Recognition of a glycine cleavage system H protein by a helical minibinder

The surface covered in this study belongs to the glycine cleavage system H protein of Ralstonia nicotianae. Its strands present a valine and a phenylalanine beside two glutamates, so that nonpolar and acidic groups lie side by side. A loop bearing another valine and a lysine adjoins them, as does a short, largely helical stretch with a proline and further glutamates.

Target sequence: MSNTPVELKYTESHEWVRTEADGTLTIGITDLAQEQLGDIVFLELPDTGRQVKQGEAIAVVESVKAASDIYAPVSGEVIASNADATESPESVNEDAYDAWLFKIKPANADDVNALLSADQYQAKAGA

The binder is a 65-residue miniprotein that meets this surface with two helices.

Starting sequence: SNLSPEERAEIARLEAQIADVAAQMKAVHEKMKKASEEDKPGLKAELYALRDEFLRLVEELARVQ

Modelled complex:
Amino acid sequence: MSNTPVELKYTESHEWVRTEADGTLTIGITDLAQEQLGDIVFLELPDTGRQVKQGEAIAVVESVKAASDIYAPVSGEVIASNADATESPESVNEDAYDAWLFKIKPANADDVNALLSADQYQAKAGA
Amino acid sequence: SNLSPEERAEIARLEAQIADVAAQMKAVHEKMKKASEEDKPGLKAELYALRDEFLRLVEELARVQ
Repeated sequence: MSNTPVELKYTESHEWVRTEADGTLTIGITDLAQEQLGDIVFLELPDTGRQVKQGEAIAVVESVKAASDIYAPVSGEVIASNADATESPESVNEDAYDAWLFKIKPANADDVNALLSADQYQAKAGA
Repeated sequence: SNLSPEERAEIARLEAQIADVAAQMKAVHEKMKKASEEDKPGLKAELYALRDEFLRLVEELARVQ
């Protein structure tokens, strides 16, 4: 059974979202997603400064079993990407909730409130 | 499965090649963890070449099915 921290928000496409104290968002993929992918061999993350729209494919995760797009959970500006994760993609397999991938400054601070709770994500993802 | 023995053998060969390229990518990542900033561009170029080979093999595997 995969871990689904109750304090995070989630998407149907298996992104987790943490709201930081300054209102910026930190994003990664869920424990369920890394488990389904298997050994991750490559991450391609968005450039800082990129303006993105909710649902836009902005990153790629590749494993020995699959390649998957990672989608922007909300519209906004990419303000950071995790270079350590690109240098050590297996860190996502080791702890998906520590291995953040990118950060977004949301265009609208309230957009995160429309995302799934942990319970809603588990029900929809079958976790 | 409906695959012939020849098709199963080709799939197994491709899967072994994919695993080998993935292991080489992992080895490059291990080098990058210890690399100086001066050395990282060469390792990144090597990683992208391996990724291109990895993606080509994955695409070929999809076609054999």

All structures and binding outcomes here are computational predictions, and none has been measured in an experiment. In the starting model, binder helix 1 contributes M25, H29, E30 and K33 to the interface, and helix 2 contributes K40, L47, Y48, R51 and F54. Each mutant is made from, and compared with, the best design so far, called the reference. At first this is the starting design.

The predicted grip of the R51→F mutant on the target loosens sharply. In the reference, binder R51 on helix 2 lies against target F42 and forms salt bridges with target E44 and E62. Phenylalanine offers a nonpolar face but no charge, so the loss of ion pairing is a likely cause. The mutant cannot be placed reliably on the target, which leaves its own contacts unknown.

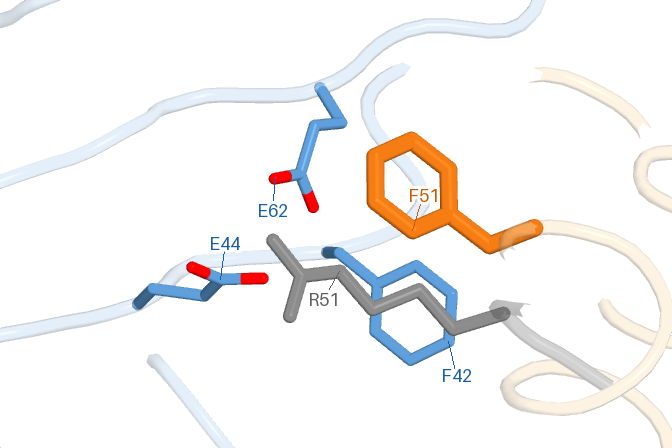
R51→F beside target F42, E44 and E62, with the old side chain in gray, the new one in orange and target residues in blue. These views use one predicted model apiece and draw its polar contacts as dashes; the discussion ignores those that don't recur across predictions.

In the presence of R51→Q, modelled binding appears greatly diminished. Glutamine can donate hydrogen bonds to carboxylates, but it is neutral and shorter than arginine. No dependable complex emerges, suggesting that polarity alone does not satisfy the target's pair of glutamates.

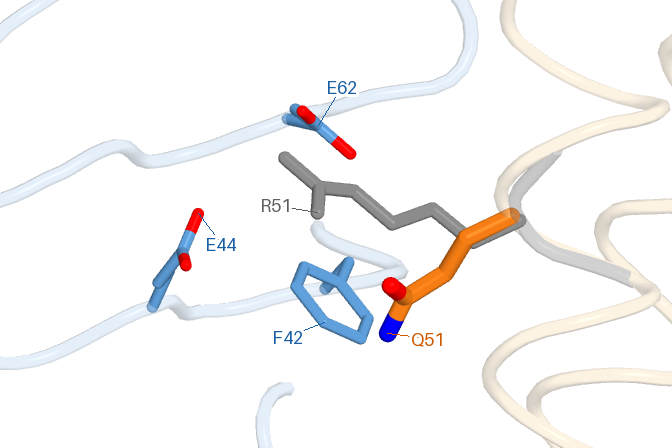
R51→Q, laid onto the reference pose, with target F42, E44 and E62.

With R51→N, predicted affinity worsens. Asparagine also lacks the charge and reach that arginine brings to target E44 and E62, and the binding mode is again uncertain. The contacts do not explain why this shorter amide costs less than glutamine.

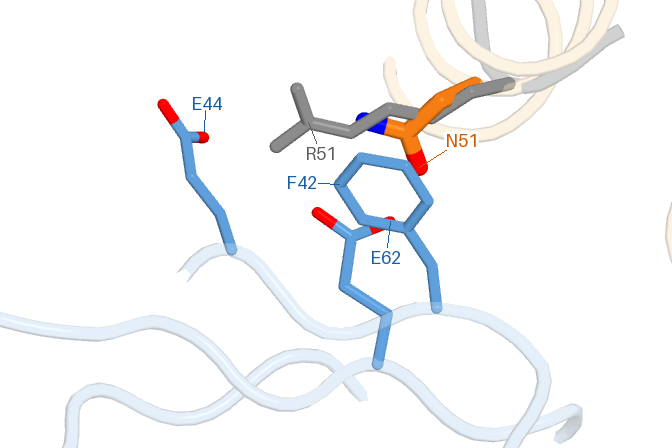
R51→N with target F42, E44 and E62.

For K40→Y, the computed verdict on binding is strongly unfavorable. Binder K40, early in helix 2, forms a salt bridge with target E87 in the reference. A bulky, neutral tyrosine cannot reproduce that pairing, which may be why the mutant finds no settled position.

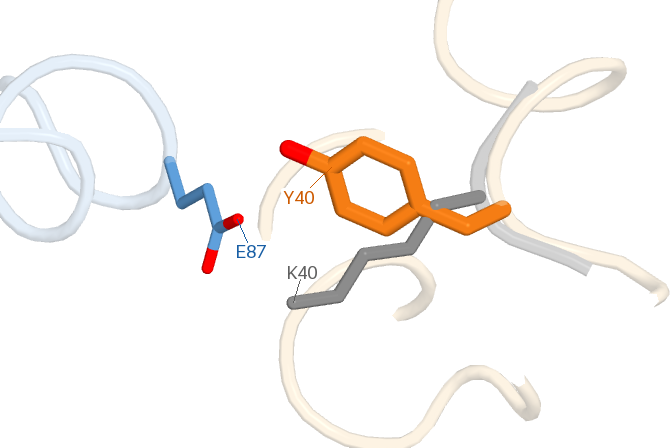
K40→Y, superimposed on the reference pose, with target E87.

The predicted binding outcome for L55→K, relative to the reference, is a loss. Binder L55 on helix 2 only grazes target E62. A lysine might seem a natural partner for that glutamate, but the mutant's placement is too uncertain to show any salt bridge. A nearby opposite charge evidently does not guarantee a gain.

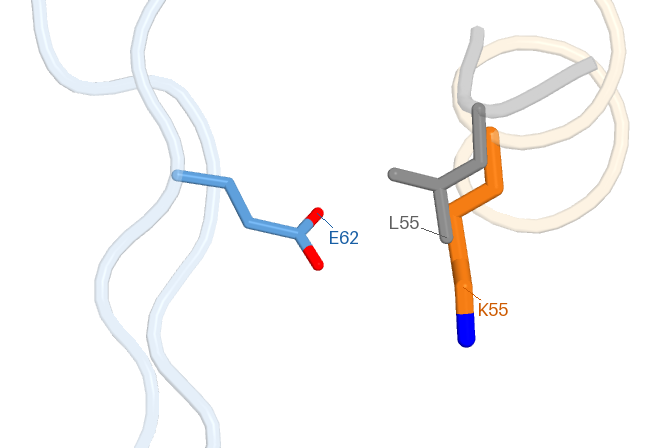
L55→K with target E62.

The modelled hold of the E30→N mutant on the target weakens. Binder E30 on helix 1 sits close to target E90, and a neutral amide should relieve the repulsion between them. The contacts therefore do not explain the result, and the mutant has no trustworthy pose to inspect. Asparagine's poor helix propensity is one possible cause.

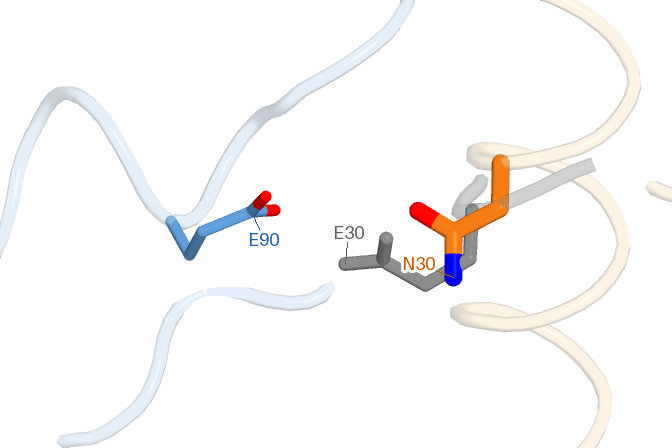
E30→N with target E90.

With M25→Q/L47→F/F54→V present, predicted binding appears much reduced. In the reference, binder M25 rests on target V41 and F42, binder L47 on target F42, and binder F54 on target V41 and V64. The mutations make the first side chain polar, the second bulkier and the third smaller, and no well-defined complex results. Disrupted nonpolar packing is plausible, but the loss cannot be assigned to any one mutation.

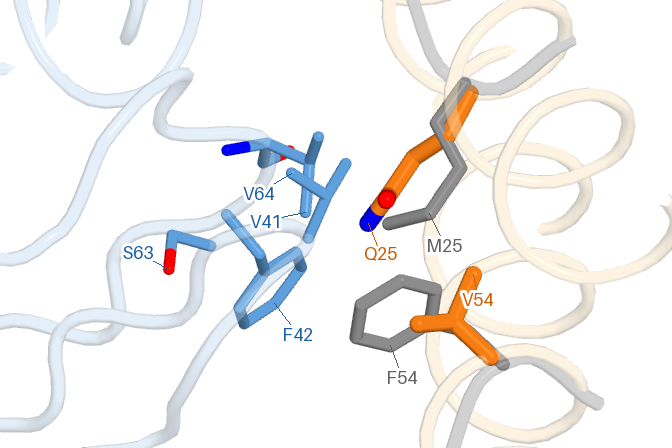
M25→Q and F54→V, laid onto the reference pose, with target V41, F42, S63 and V64.

For L47→Y, computed affinity falls steeply. Binder L47 on helix 2 is one of several side chains gathered around target F42. Tyrosine brings a larger, rigid ring and a hydroxyl that is costly to bury. It may not fit the space that leucine fills, although the model gives no firm arrangement in which to check this.

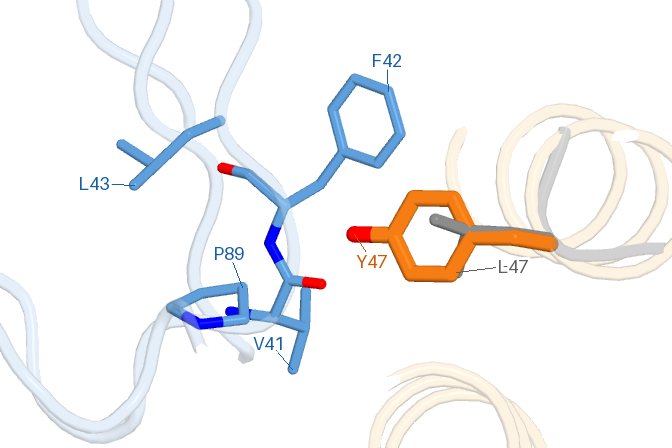
L47→Y, overlaid on the reference pose, with target V41, F42, L43 and P89.

Looking at L55→F, the predicted verdict is strongly unfavorable. An aromatic ring replaces the leucine that brushes target E62, and the binder's position becomes unclear. So light a contact hardly explains so large a loss. Since lysine also loses here, leucine's shape or its support of the helix may be what matters.

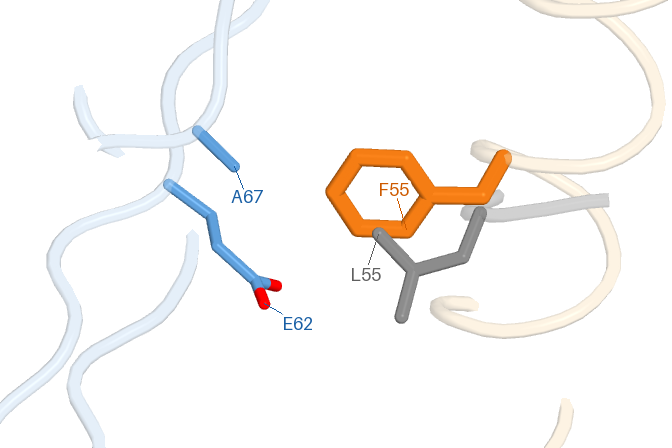
L55→F with target E62 and A67.

Against the reference, the computed binding outcome for M25→Y is a large loss. Binder M25 on helix 1 lies across target V41 and F42, where a flexible, unbranched chain can mold itself to both. Tyrosine is broader and stiffer and probably cannot do the same, though its contacts remain unresolved.

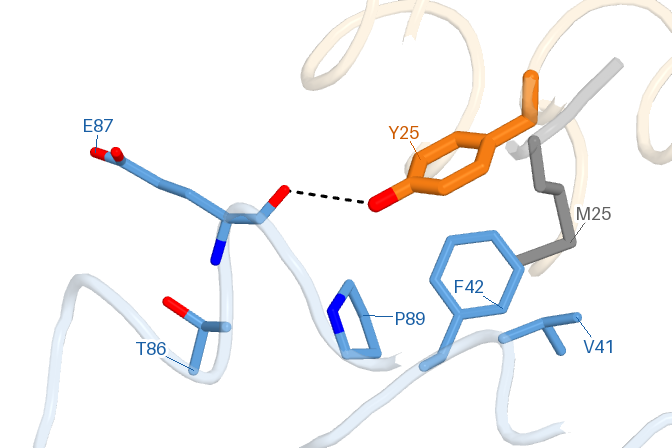
M25→Y with target V41, F42, T86, E87 and P89.

The expected grip of the I18→V/K33→S/R51→H mutant loosens. In the reference, binder I18 skims target V64, while binder K33 leans on target S88 and pairs with target E90. All three side chains become shorter, and the salt bridges of binder K33 and R51 are presumably forfeited, although no reliable pose is available. The loss agrees with the other replacements of R51 without isolating that position.

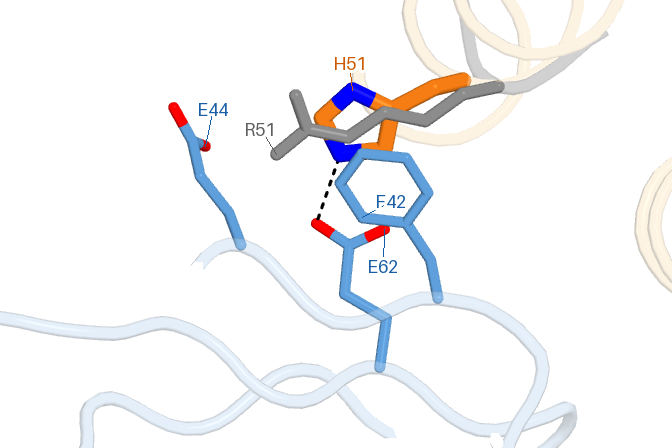
R51→H with target F42, E44 and E62.

In the presence of Y48→I, predicted binding appears diminished. Binder Y48 on helix 2 sits against target F42 in the reference. Isoleucine is nonpolar but shorter and branched near the backbone, so it may cover that ring less well. The mutant's own interface is undetermined.

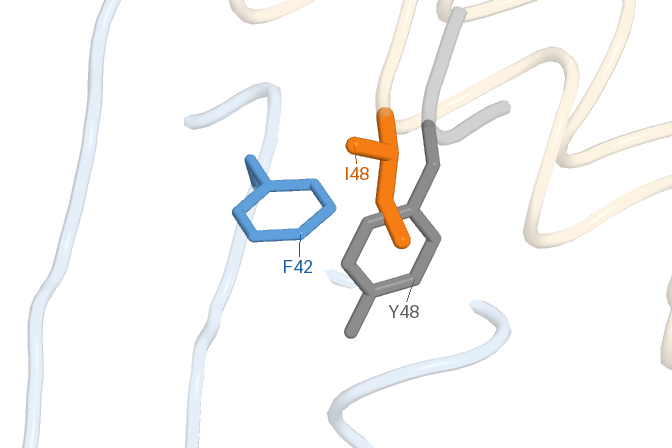
Y48→I with target F42.

With H29→Q, predicted affinity improves greatly. Binder H29 on helix 1 makes hydrogen bonds to the backbone of target V41 and E87 and rests against target E87 and P89. Glutamine keeps only the V41 bond and the P89 contact, but other binder residues gain: K33 now lies against target E87 and hydrogen-bonds to target S88, and Y48 hydrogen-bonds to target E44. A flexible amide may preserve the backbone anchor while letting both helices seat better. This mutant becomes the reference.

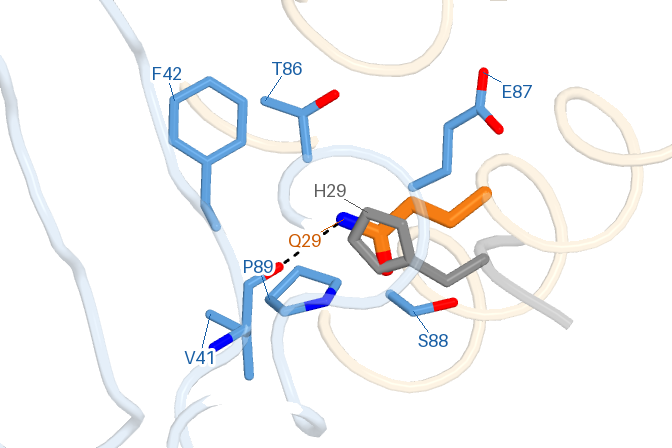
H29→Q with target V41, F42, E87, S88 and P89.

For R51→E, the modelled verdict on binding is strongly unfavorable. In the new reference, binder R51 contacts target F42 and E62 and forms a salt bridge with the latter. Glutamate still touches both, but sets a negative charge next to E62, and the hydrogen bond from binder Y48 to target E44 disappears. Because the packing partners are retained, this mutant points to charge as a major part of arginine's contribution.

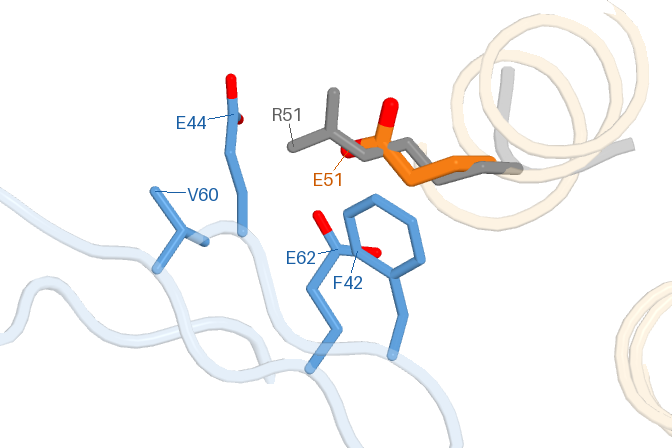
R51→E with target F42, E44, V60 and E62.

The predicted binding outcome for Q29→L, compared with the reference, is a heavy loss. Binder Q29 hydrogen-bonds to the backbone of target V41 and touches target P89. Leucine is similar in size, but its side chain cannot form a hydrogen bond, and the mutant has no convincing docked position. Histidine and glutamine both make the V41 bond, which suggests that this site needs a polar partner.

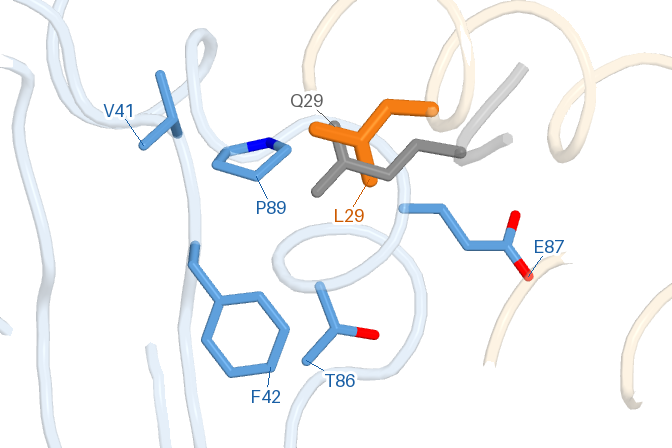
Q29→L with target V41, F42, T86, E87 and P89.

The computed grip of the K33→F mutant slackens severely. Binder K33 on helix 1 runs along target E87 and hydrogen-bonds to target S88. Phenylalanine supplies neither a side-chain donor nor a positive charge, and probably suits this polar, acidic stretch poorly. Where the mutant would sit is uncertain.

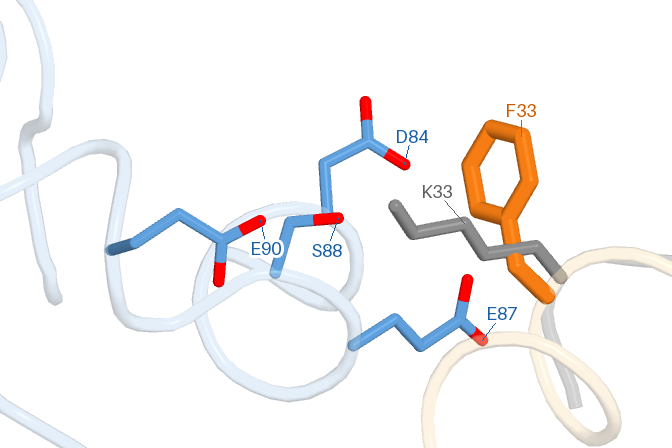
K33→F with target D84, E87, S88 and E90.

In the presence of V58→L, predicted binding appears enhanced. Binder V58 on helix 2 scarcely reaches target V64, whereas the longer leucine settles against target K65 and A66. The salt bridge from binder K40 to target E87 and the hydrogen bond from binder Y48 to target E44 are both lost. The added packing, perhaps helped by leucine's greater helix propensity, seems to outweigh them. V58→L joins H29→Q in the reference.

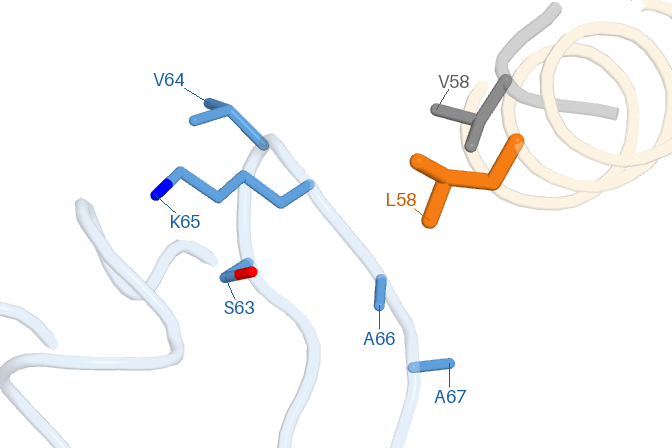
V58→L with target S63, V64, K65, A66 and A67.

With A19→G/D52→G/F54→L, computed affinity improves. Binder positions 19 on helix 1 and 52 on helix 2 have no persistent contact with the target before or after. Binder F54 presses against target V41 and S63, while leucine makes only glancing contact with target V41, E62 and S63. These contacts do not explain the gain. A smaller residue at 54 might ease the seating of its neighbors, or removing D52 might lessen repulsion from an acidic surface, but neither effect is isolated. All three mutations are carried forward.

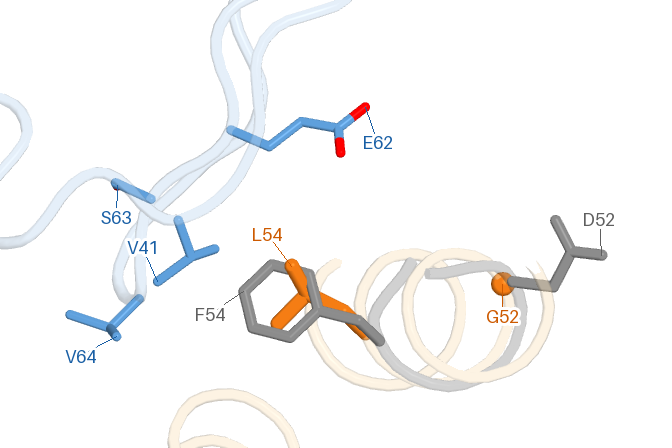
F54→L and D52→G with target V41, E62, S63 and V64.

The best design overall thus carries A19→G/H29→Q/D52→G/F54→L/V58→L. It is predicted to bind far better than the starting design, and its interface is modelled with confidence.

Final sequence: SNLSPEERAEIARLEAQIGDVAAQMKAVQEKMKKASEEDKPGLKAELYALRGELLRLLEELARVQ

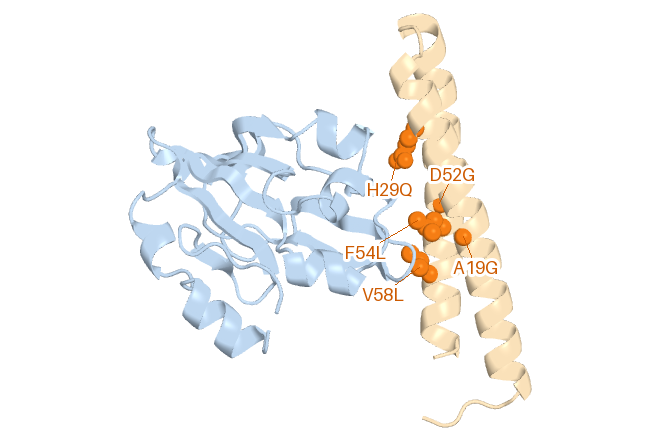
The whole final complex, with the target in pale blue, the binder in pale orange and side chains that differ from the start as orange spheres.

The predictions favor a binder that covers target V41 and F42 with closely fitted, largely nonpolar side chains. Binder M25 spans both, and binder L47 and Y48 meet F42. Tyrosine at 25 or 47 and isoleucine at 48 are disfavored, although these were tested only in the starting design. Packing extends outward through binder I18 on target V64, binder L55 on target E62, and binder L58 on target K65 and A66. Leucine is preferred to valine at 58, and to lysine or phenylalanine at 55. Leucine at 54 and glycines at 19 and 52 are supported only as a set.

Around this packing, the predictions favor specific polar partners: arginine at binder position 51 for target E44 and E62, glutamine at 29 for the backbone of target V41, and lysine at 33 for target E87 and S88. They argue against neutral or acidic replacements at 51 and against nonpolar ones at 29 and 33. They also favor keeping binder E30 over asparagine and K40 over tyrosine, even though E30 remains near a like charge and the final design lacks the K40 salt bridge.